Tuning a helical minibinder against an SRPBCC family protein

The surface that this binder covered had two neighbouring parts: a helical stretch rich in methionine and alanine, and a more polar patch of loops and strand, with an exposed phenylalanine among asparagines, serines and aspartates. It belonged to an SRPBCC family protein from a Bacteroidota bacterium, and the sequence used may be just one domain of that protein. Nothing here was measured: the structures and the verdicts on binding were all computed predictions.

The target sequence: MRNLAEETILLPISIKKVYSLLSNLKNYKKLLKKHTKEWKFDGDVCSFIYDGSTFTQLKMYENKLNEKIVVGTFGNNSVDFDMELLFFDLGKEGTNFKMIIKADMNPIMASMASSAMEELQKHFIQGLKKELGLPSEEEKK

The starting binder, 77 residues long: GPRMRRIAELKRMIKALLKKYFSLNYLAKVTAQQIRDGGGKNRPELMRILRSAKAKMEITFNRMVKLYIELEALKAQ

Backbone model:
């Protein structure tokens, strides 16, 4: 597994609220709404089409209360990856949130795919901030 | 300037080819699964689809590598 994208942000929101939002896979539709279509939910698995053509099916593989979530691809997918979500409690200052996208790719493919994974990460974090009622960067142009 | 415009163009082209590559990968995975599940009277057609998807993936990958080499050369200037 190679790290294709990694971002750490401070959220002025309690760790319980941030974790609670992300621990429910059904909430991910709201986070990625602008960039996805054809969402389906079946038990602990969801599926959607990302960025017009990329079929993605996700399952939550790890869920440690207020500490760690791992969501990854499940079954046949256009591209396979894991998202590791890490939460660190900052008390009154909020939550230190870290997101890592990992994929099993050869170095050449990984180099070409890293920009696309960074874009996915940016969309996810922008959606997260919006759902938490926080200001987020708006797309210019 | 012209260098920065070409860099942006190459990034867009690589992104489009990457989406095509991953779409073909999905088609190949699903087709391979159908063949493993027996395929029935459709097996010859499924094999043709799989071979075509794999061939297009190779062509797409080779195009991406060429563009990526140009992109990296421009970024090094």

Two binder helices met the target. On the first, L18 lay against target A113, Y21 against target M109, and F22 against target S78, V79 and M105. Further along, binder N25 hydrogen-bonded to the backbone of target S78, and binder Y26 covered target F55, N76, N77 and S78. Three binder lysines formed salt bridges: K15 with target D51 and E119, K19 with target D51, and K29 with target D80. On the second helix, F61, M64 and Y68 gathered around target M112.

A script chose the mutations. Each round applied them to the incumbent, the best design up to that point, and compared the result with it. In every mutation name, the residue is the binder's.

Round 1. N25D and Y68W together brought a large predicted loss. On the binder's first helix, N25 had hydrogen-bonded to the backbone of target S78, whereas D25 only grazed that residue. Aspartate lacks asparagine's hydrogen-bond donor and adds a negative charge, which may have suited this loop poorly. On the second helix, W68 kept the tyrosine's contacts with target S111 and M112. Elsewhere, binder L18 gained target M112 and binder K29 lost its packing against target N76. The missing hydrogen bond was a plausible culprit, but neither mutation was tested alone. The starting design stayed in place.

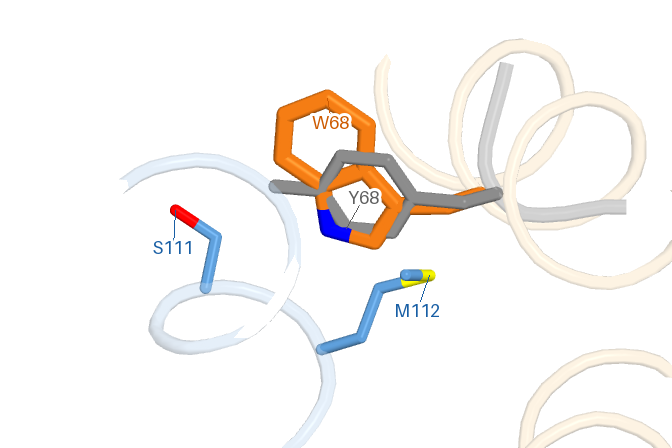
Y68W beside target S111 and M112, with the old side chain in gray, the new one in orange and target residues in blue. Dashes in these pictures mark polar contacts in a single prediction; the text follows the consensus of the predictions, so the two can differ.

Round 2. With Y21W and F22Q, the binder was predicted to bind far more weakly. These first-helix neighbours had covered a largely nonpolar area, Y21 resting on target M109 and F22 on target S78, V79 and M105. The variant could not be placed reliably on the target, so its contacts were unknown. A polar amide may have been a poor substitute for the phenyl ring, though the bulkier tryptophan could also have interfered. Both mutations were dropped.

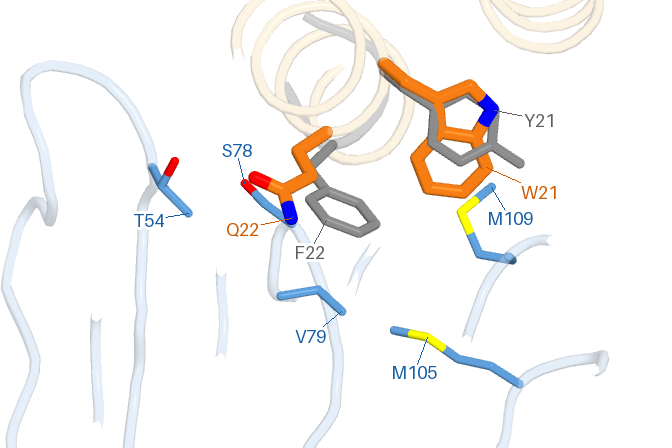
F22Q and Y21W, shown with target T54, S78, V79, M105 and M109.

Round 3. S23A and F61W gave a predicted gain. Binder position 23, on the first helix, only brushed target S78 as either serine or alanine. On the second helix, W61 met the same target residues as the phenylalanine, I108, M109 and M112. Around them, binder I14 picked up target M112, binder F22 picked up target M109, and binder Y68 formed a hydrogen bond to target S111, while binder K15 gave up its salt bridge to target D51. A broader ring may have fitted the flexible methionines better, and alanine favors a helix more than serine does, so the credit could not be assigned. This variant became the incumbent.

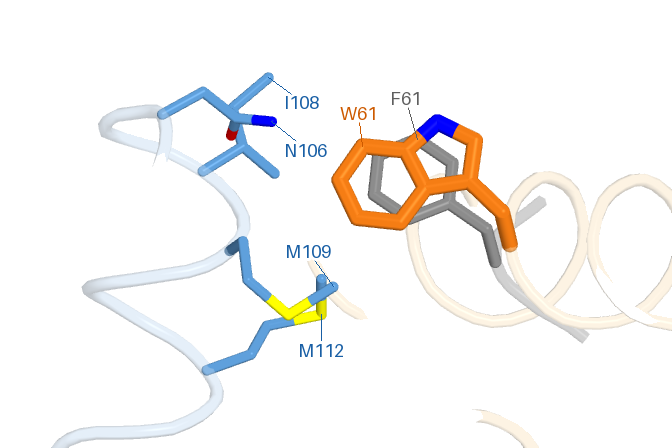
F61W, shown with target N106, I108, M109 and M112.

Round 4. Y68F left predicted binding essentially unchanged. Removing the hydroxyl from this second-helix residue removed its hydrogen bond to target S111, but the ring still lay against target S111 and M112. That bond was apparently worth little, perhaps because water can satisfy such groups about as well as a protein partner can. The incumbent kept Y68.

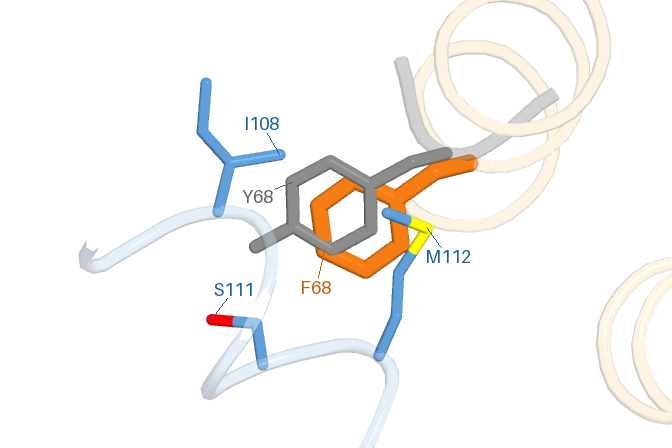
Y68F, shown with target I108, S111 and M112.

Round 5. The outcome of F22Y was a large predicted loss. In the incumbent, binder F22 sat against target S78, V79 and M109; the tyrosine held the first two and lost the methionine. The only chemical difference was a hydroxyl at the tip of the ring, and it found no hydrogen-bond partner on the target. A likely reading was that it pushed a polar group into a tight, greasy space. Compare this with the previous round, where the same hydroxyl, at another position, had hardly mattered. F22 was retained.

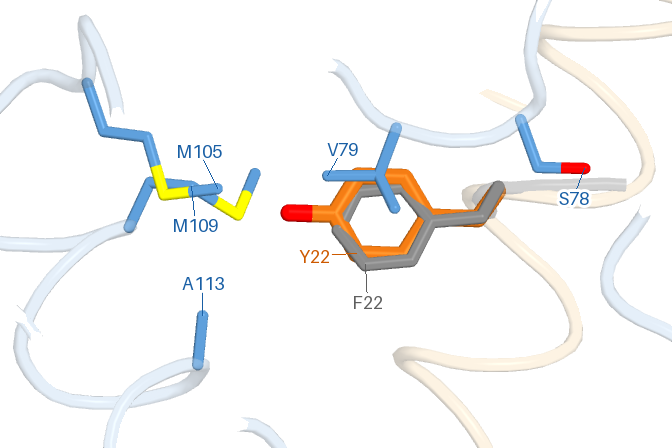
F22Y, shown with target S78, V79, M105, M109 and A113.

Round 6. K15A, F22H and Y26F, all on the first helix, were predicted to weaken binding greatly. No dependable bound arrangement emerged, so only the former contacts offered clues. Alanine could not make the salt bridge from binder K15 to target E119. Histidine put a smaller, more polar ring where binder F22 had met target S78, V79 and M109. Phenylalanine took the hydroxyl from binder Y26, over target F55 and the loop from N76 to S78. The histidine fitted the emerging suspicion about polarity at position 22, but any of the three could have contributed. None was kept.

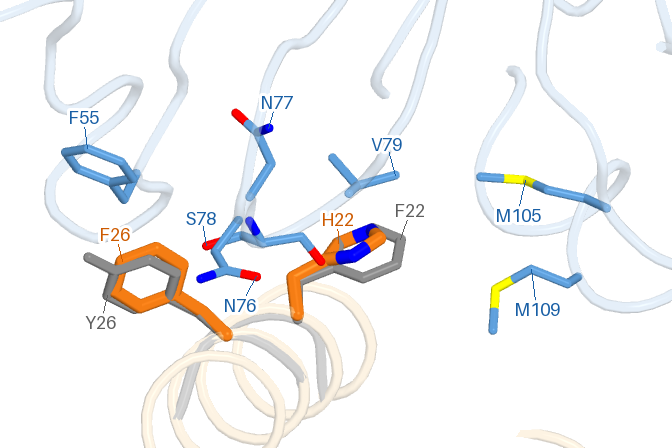
F22H and Y26F, with the variant laid onto the earlier design's pose, near target F55, N76, N77, S78, V79, M105 and M109.

Round 7. L10I and D37E made no real difference to predicted binding. Both positions lay on the binder's first helix, and neither made lasting contact with the target before or after. The swaps were also conservative, one aliphatic side chain for another and one acid for another, so there was probably little for the interface to notice. The incumbent stood.

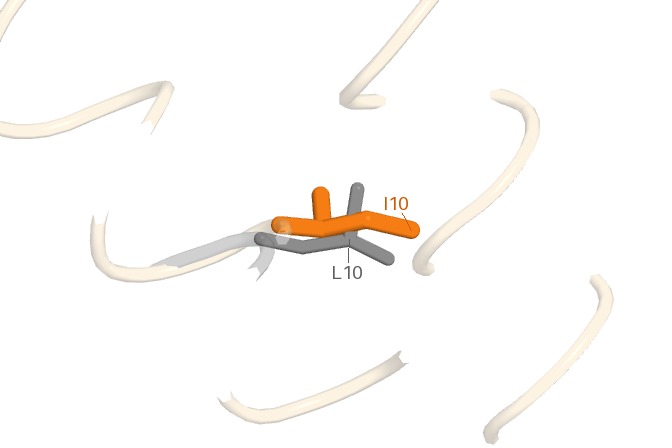
L10I, with no target residue close enough to be drawn.

Round 8. A large predicted loss followed Y21E and F22A. Binder Y21 had leaned on target M109, and binder F22 on target S78, V79 and M109. Glutamate offered a charge in place of one ring, and alanine only a methyl group in place of the other. The variant had no trustworthy position on the target, consistent with stripping away much of the first helix's nonpolar surface, although the two effects could not be separated. Both were discarded.

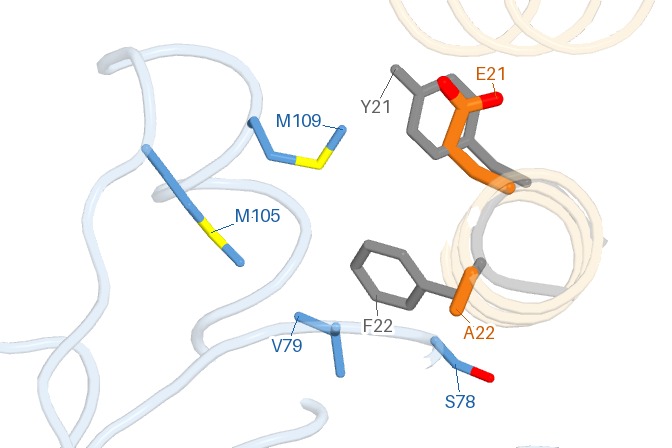
F22A and Y21E, with the variant laid onto the earlier design's pose, near target S78, V79, M105 and M109.

Round 9. The variant carrying K15I, Y26P and K29L was expected to bind much more weakly. Its placement was too uncertain to give new contacts. The two binder lysines had bridged to target E119 and D80, and K29 had also touched target N76 and hydrogen-bonded to the backbone of target N77. Hydrocarbon side chains could make neither those bridges nor that bond. Proline, meanwhile, removed the ring that covered target F55 and the adjacent loop, and it may have kinked the binder's first helix. With so much altered, no single cause stood out, and the incumbent remained.

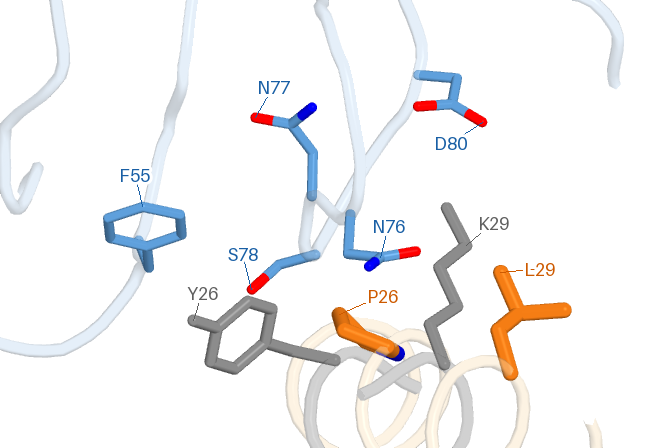
Y26P and K29L, shown with target F55, N76, N77, S78 and D80.

Round 10. With F22W alone, the binder was predicted to bind more tightly. Like the phenylalanine, W22 lay against target S78 and V79, but it exchanged target M109 for A113 and A116, and its backbone hydrogen-bonded to target S78. Alanines leave room on the face of a helix, and the wide indole seemed to fill it, spanning the target's loop and helix. Tyrosine had lost M109 too, so that loss alone was unlikely to explain round 5. The site apparently welcomed more flat, nonpolar surface, but not a projecting hydroxyl. F22W was carried forward.

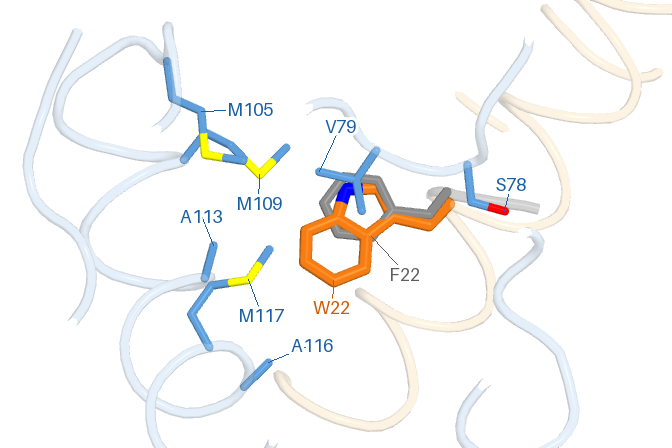
F22W, shown with target S78, V79, M105, M109, A113, A116 and M117.

Round 11. Y26K produced a large predicted loss. The tyrosine, on the binder's first helix, had covered target F55, N76, N77 and S78; lysine reached only F55 and N77. Binder W22 also slipped away from target A116. A thin, flexible, charged chain probably could not reproduce the broad face of the ring, and the effect seemed to spread one helical turn back. The incumbent kept Y26.

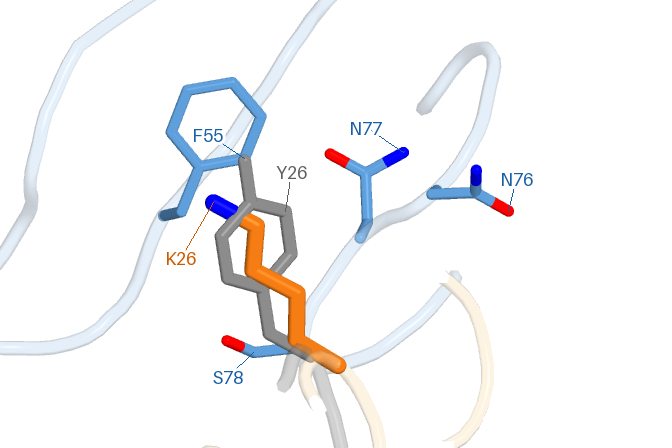
Y26K, shown with target F55, N76, N77 and S78.

Round 12. Predicted binding fell sharply with N25D, Y26E and M64R. The variant yielded no convincing complex. On the first helix, two adjacent acids replaced the amide that had bonded to the backbone of target S78 and the ring that had covered target F55 and its neighbouring loop. They may have been repelled in a region that includes target D80. On the second helix, arginine put a charge where methionine had nestled against target M112. Each change was a reasonable suspect, and all three were left behind.

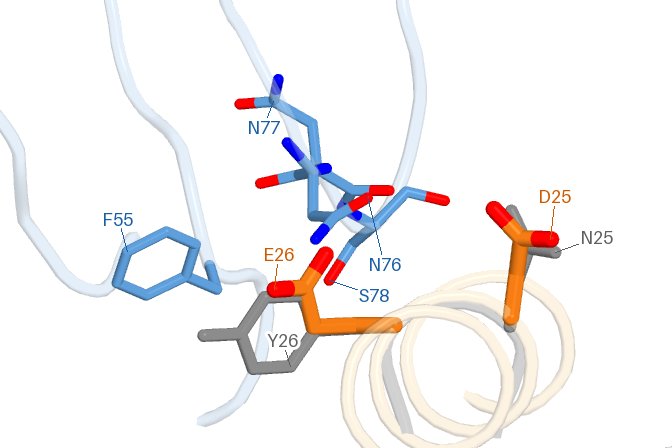
Y26E and N25D, with the variant laid onto the earlier design's pose, near target F55, N76, N77 and S78.

Round 13. K20L, A23L and V65I delivered a predicted gain. On the first helix, binder A23 had only skimmed target S53 and S78, whereas the longer L23 reached target F55, a natural partner for a leucine. Binder position 20 had no persistent target contact as lysine or leucine. On the second helix, V65 had lightly touched target I108, and I65 lightly touched both I108 and M112. The new contact with F55 was the most visible explanation, though it was never isolated. All three mutations entered the incumbent.

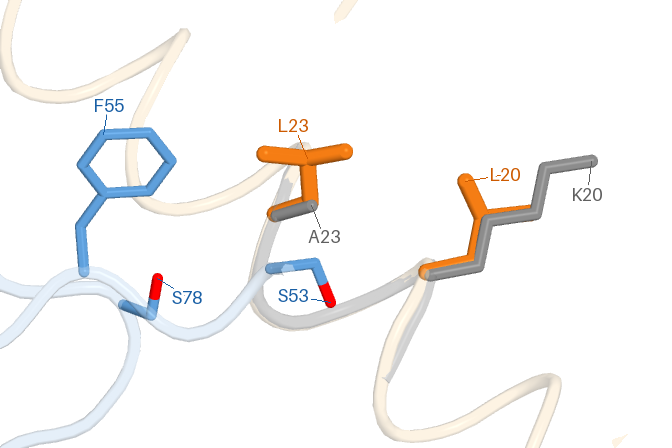
A23L and K20L, shown with target S53, F55 and S78.

Round 14. Y26Q was predicted to bind far more weakly than the incumbent. The glutamine still met target F55, N77 and S78, and it traded packing against target N76 for a hydrogen bond to that residue's backbone. Binder L23, however, lost target F55. The new bond evidently did not pay for the missing ring, which may both have covered the loop and helped to keep its neighbours seated. The mutation was not adopted.

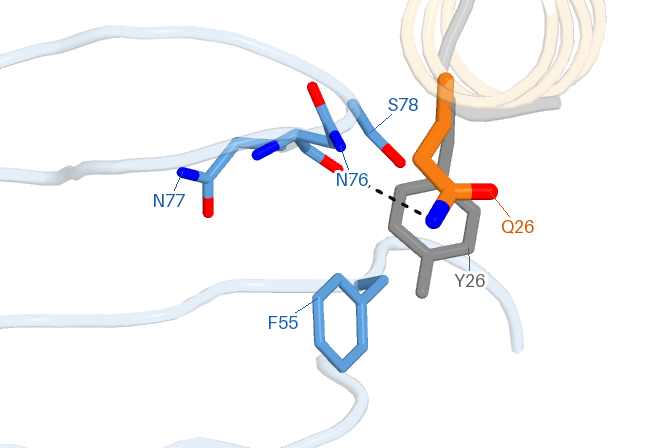
Y26Q, shown with target F55, N76, N77 and S78.

Round 15. After K15L, predicted binding stayed about level. The binder's salt bridge to target E119 disappeared, leaving a leucine that only just reached target A116, and binder K19 lost its hydrogen bond to the backbone of target D51. These polar links seemed to contribute little, as is common where water competes for them. That also cast doubt on position 15 as the main trouble in rounds 6 and 9, although the replacements differed. K15 stayed.

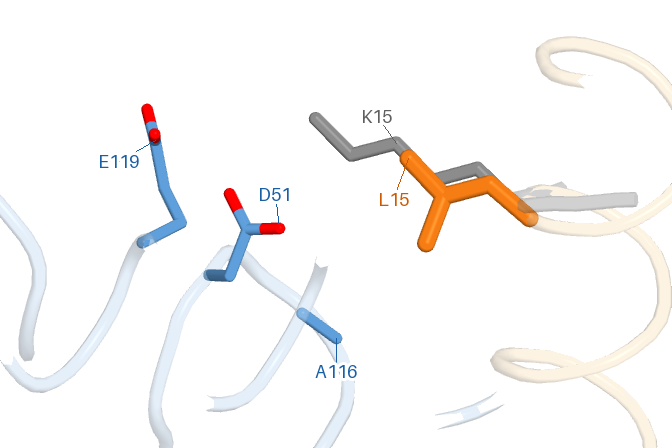
K15L, shown with target D51, A116 and E119.

Round 16. For Y26L, the verdict was a large predicted loss. Leucine kept contact with target F55, N76 and N77 but not S78. Binder W22 lost both its backbone hydrogen bond to target S78 and its contact with target A116, and binder L23 came off target F55. So being nonpolar was not enough. Lysine, glutamine and leucine had each disturbed a neighbouring contact, suggesting that the tyrosine's size and shape positioned this whole part of the first helix. The incumbent was unchanged.

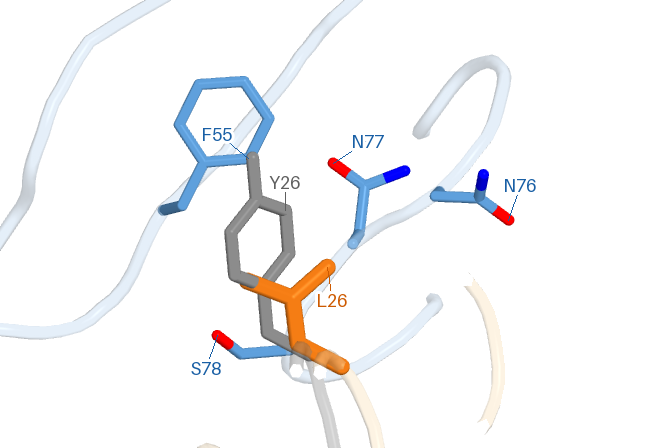
Y26L, shown with target F55, N76, N77 and S78.

The best design overall was the one from round 13. It differed from the start by K20L, F22W, S23L, F61W and V65I, had a confidently modelled interface, and was predicted to bind far more tightly than the starting binder.

Its sequence: GPRMRRIAELKRMIKALLKLYWLLNYLAKVTAQQIRDGGGKNRPELMRILRSAKAKMEITWNRMIKLYIELEALKAQ

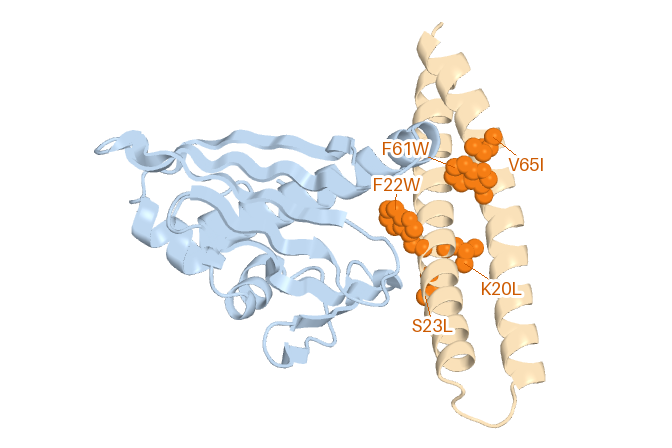
The final complex, with the target in pale blue, the binder in pale orange and the side chains that differ from the start as orange spheres.

What did this target want from a binder? Above all, the predictions favored two aromatic residues one turn apart on the binder's first helix. Position 22 did best as tryptophan, spanning target S78, V79, A113 and A116. Position 26 did best as tyrosine, covering target F55 and the loop from N76 to S78; whether its hydroxyl mattered was never tested alone.

Around that pair, the predictions favored nonpolar cover for the target's methionines: binder L18 and Y21 on M109, and binder I14, W61, M64 and Y68 on M112, with phenylalanine serving equally at 68. Binder L23 added contact with target F55, though both it and W61 arrived alongside other mutations. Binder N25 and K29 supplied hydrogen bonds to the target's loop backbone and seemed worth keeping, on evidence from combined mutations only.

The changes to avoid, by these predictions, were tyrosine at binder position 22, non-aromatic residues at 26 and, less certainly, small or polar residues at 22 and acids at 21 or 25. The salt bridge from binder K15 and the hydrogen bond from binder Y68 each appeared dispensable, so the predictions favored well-fitted rings over additional polar links.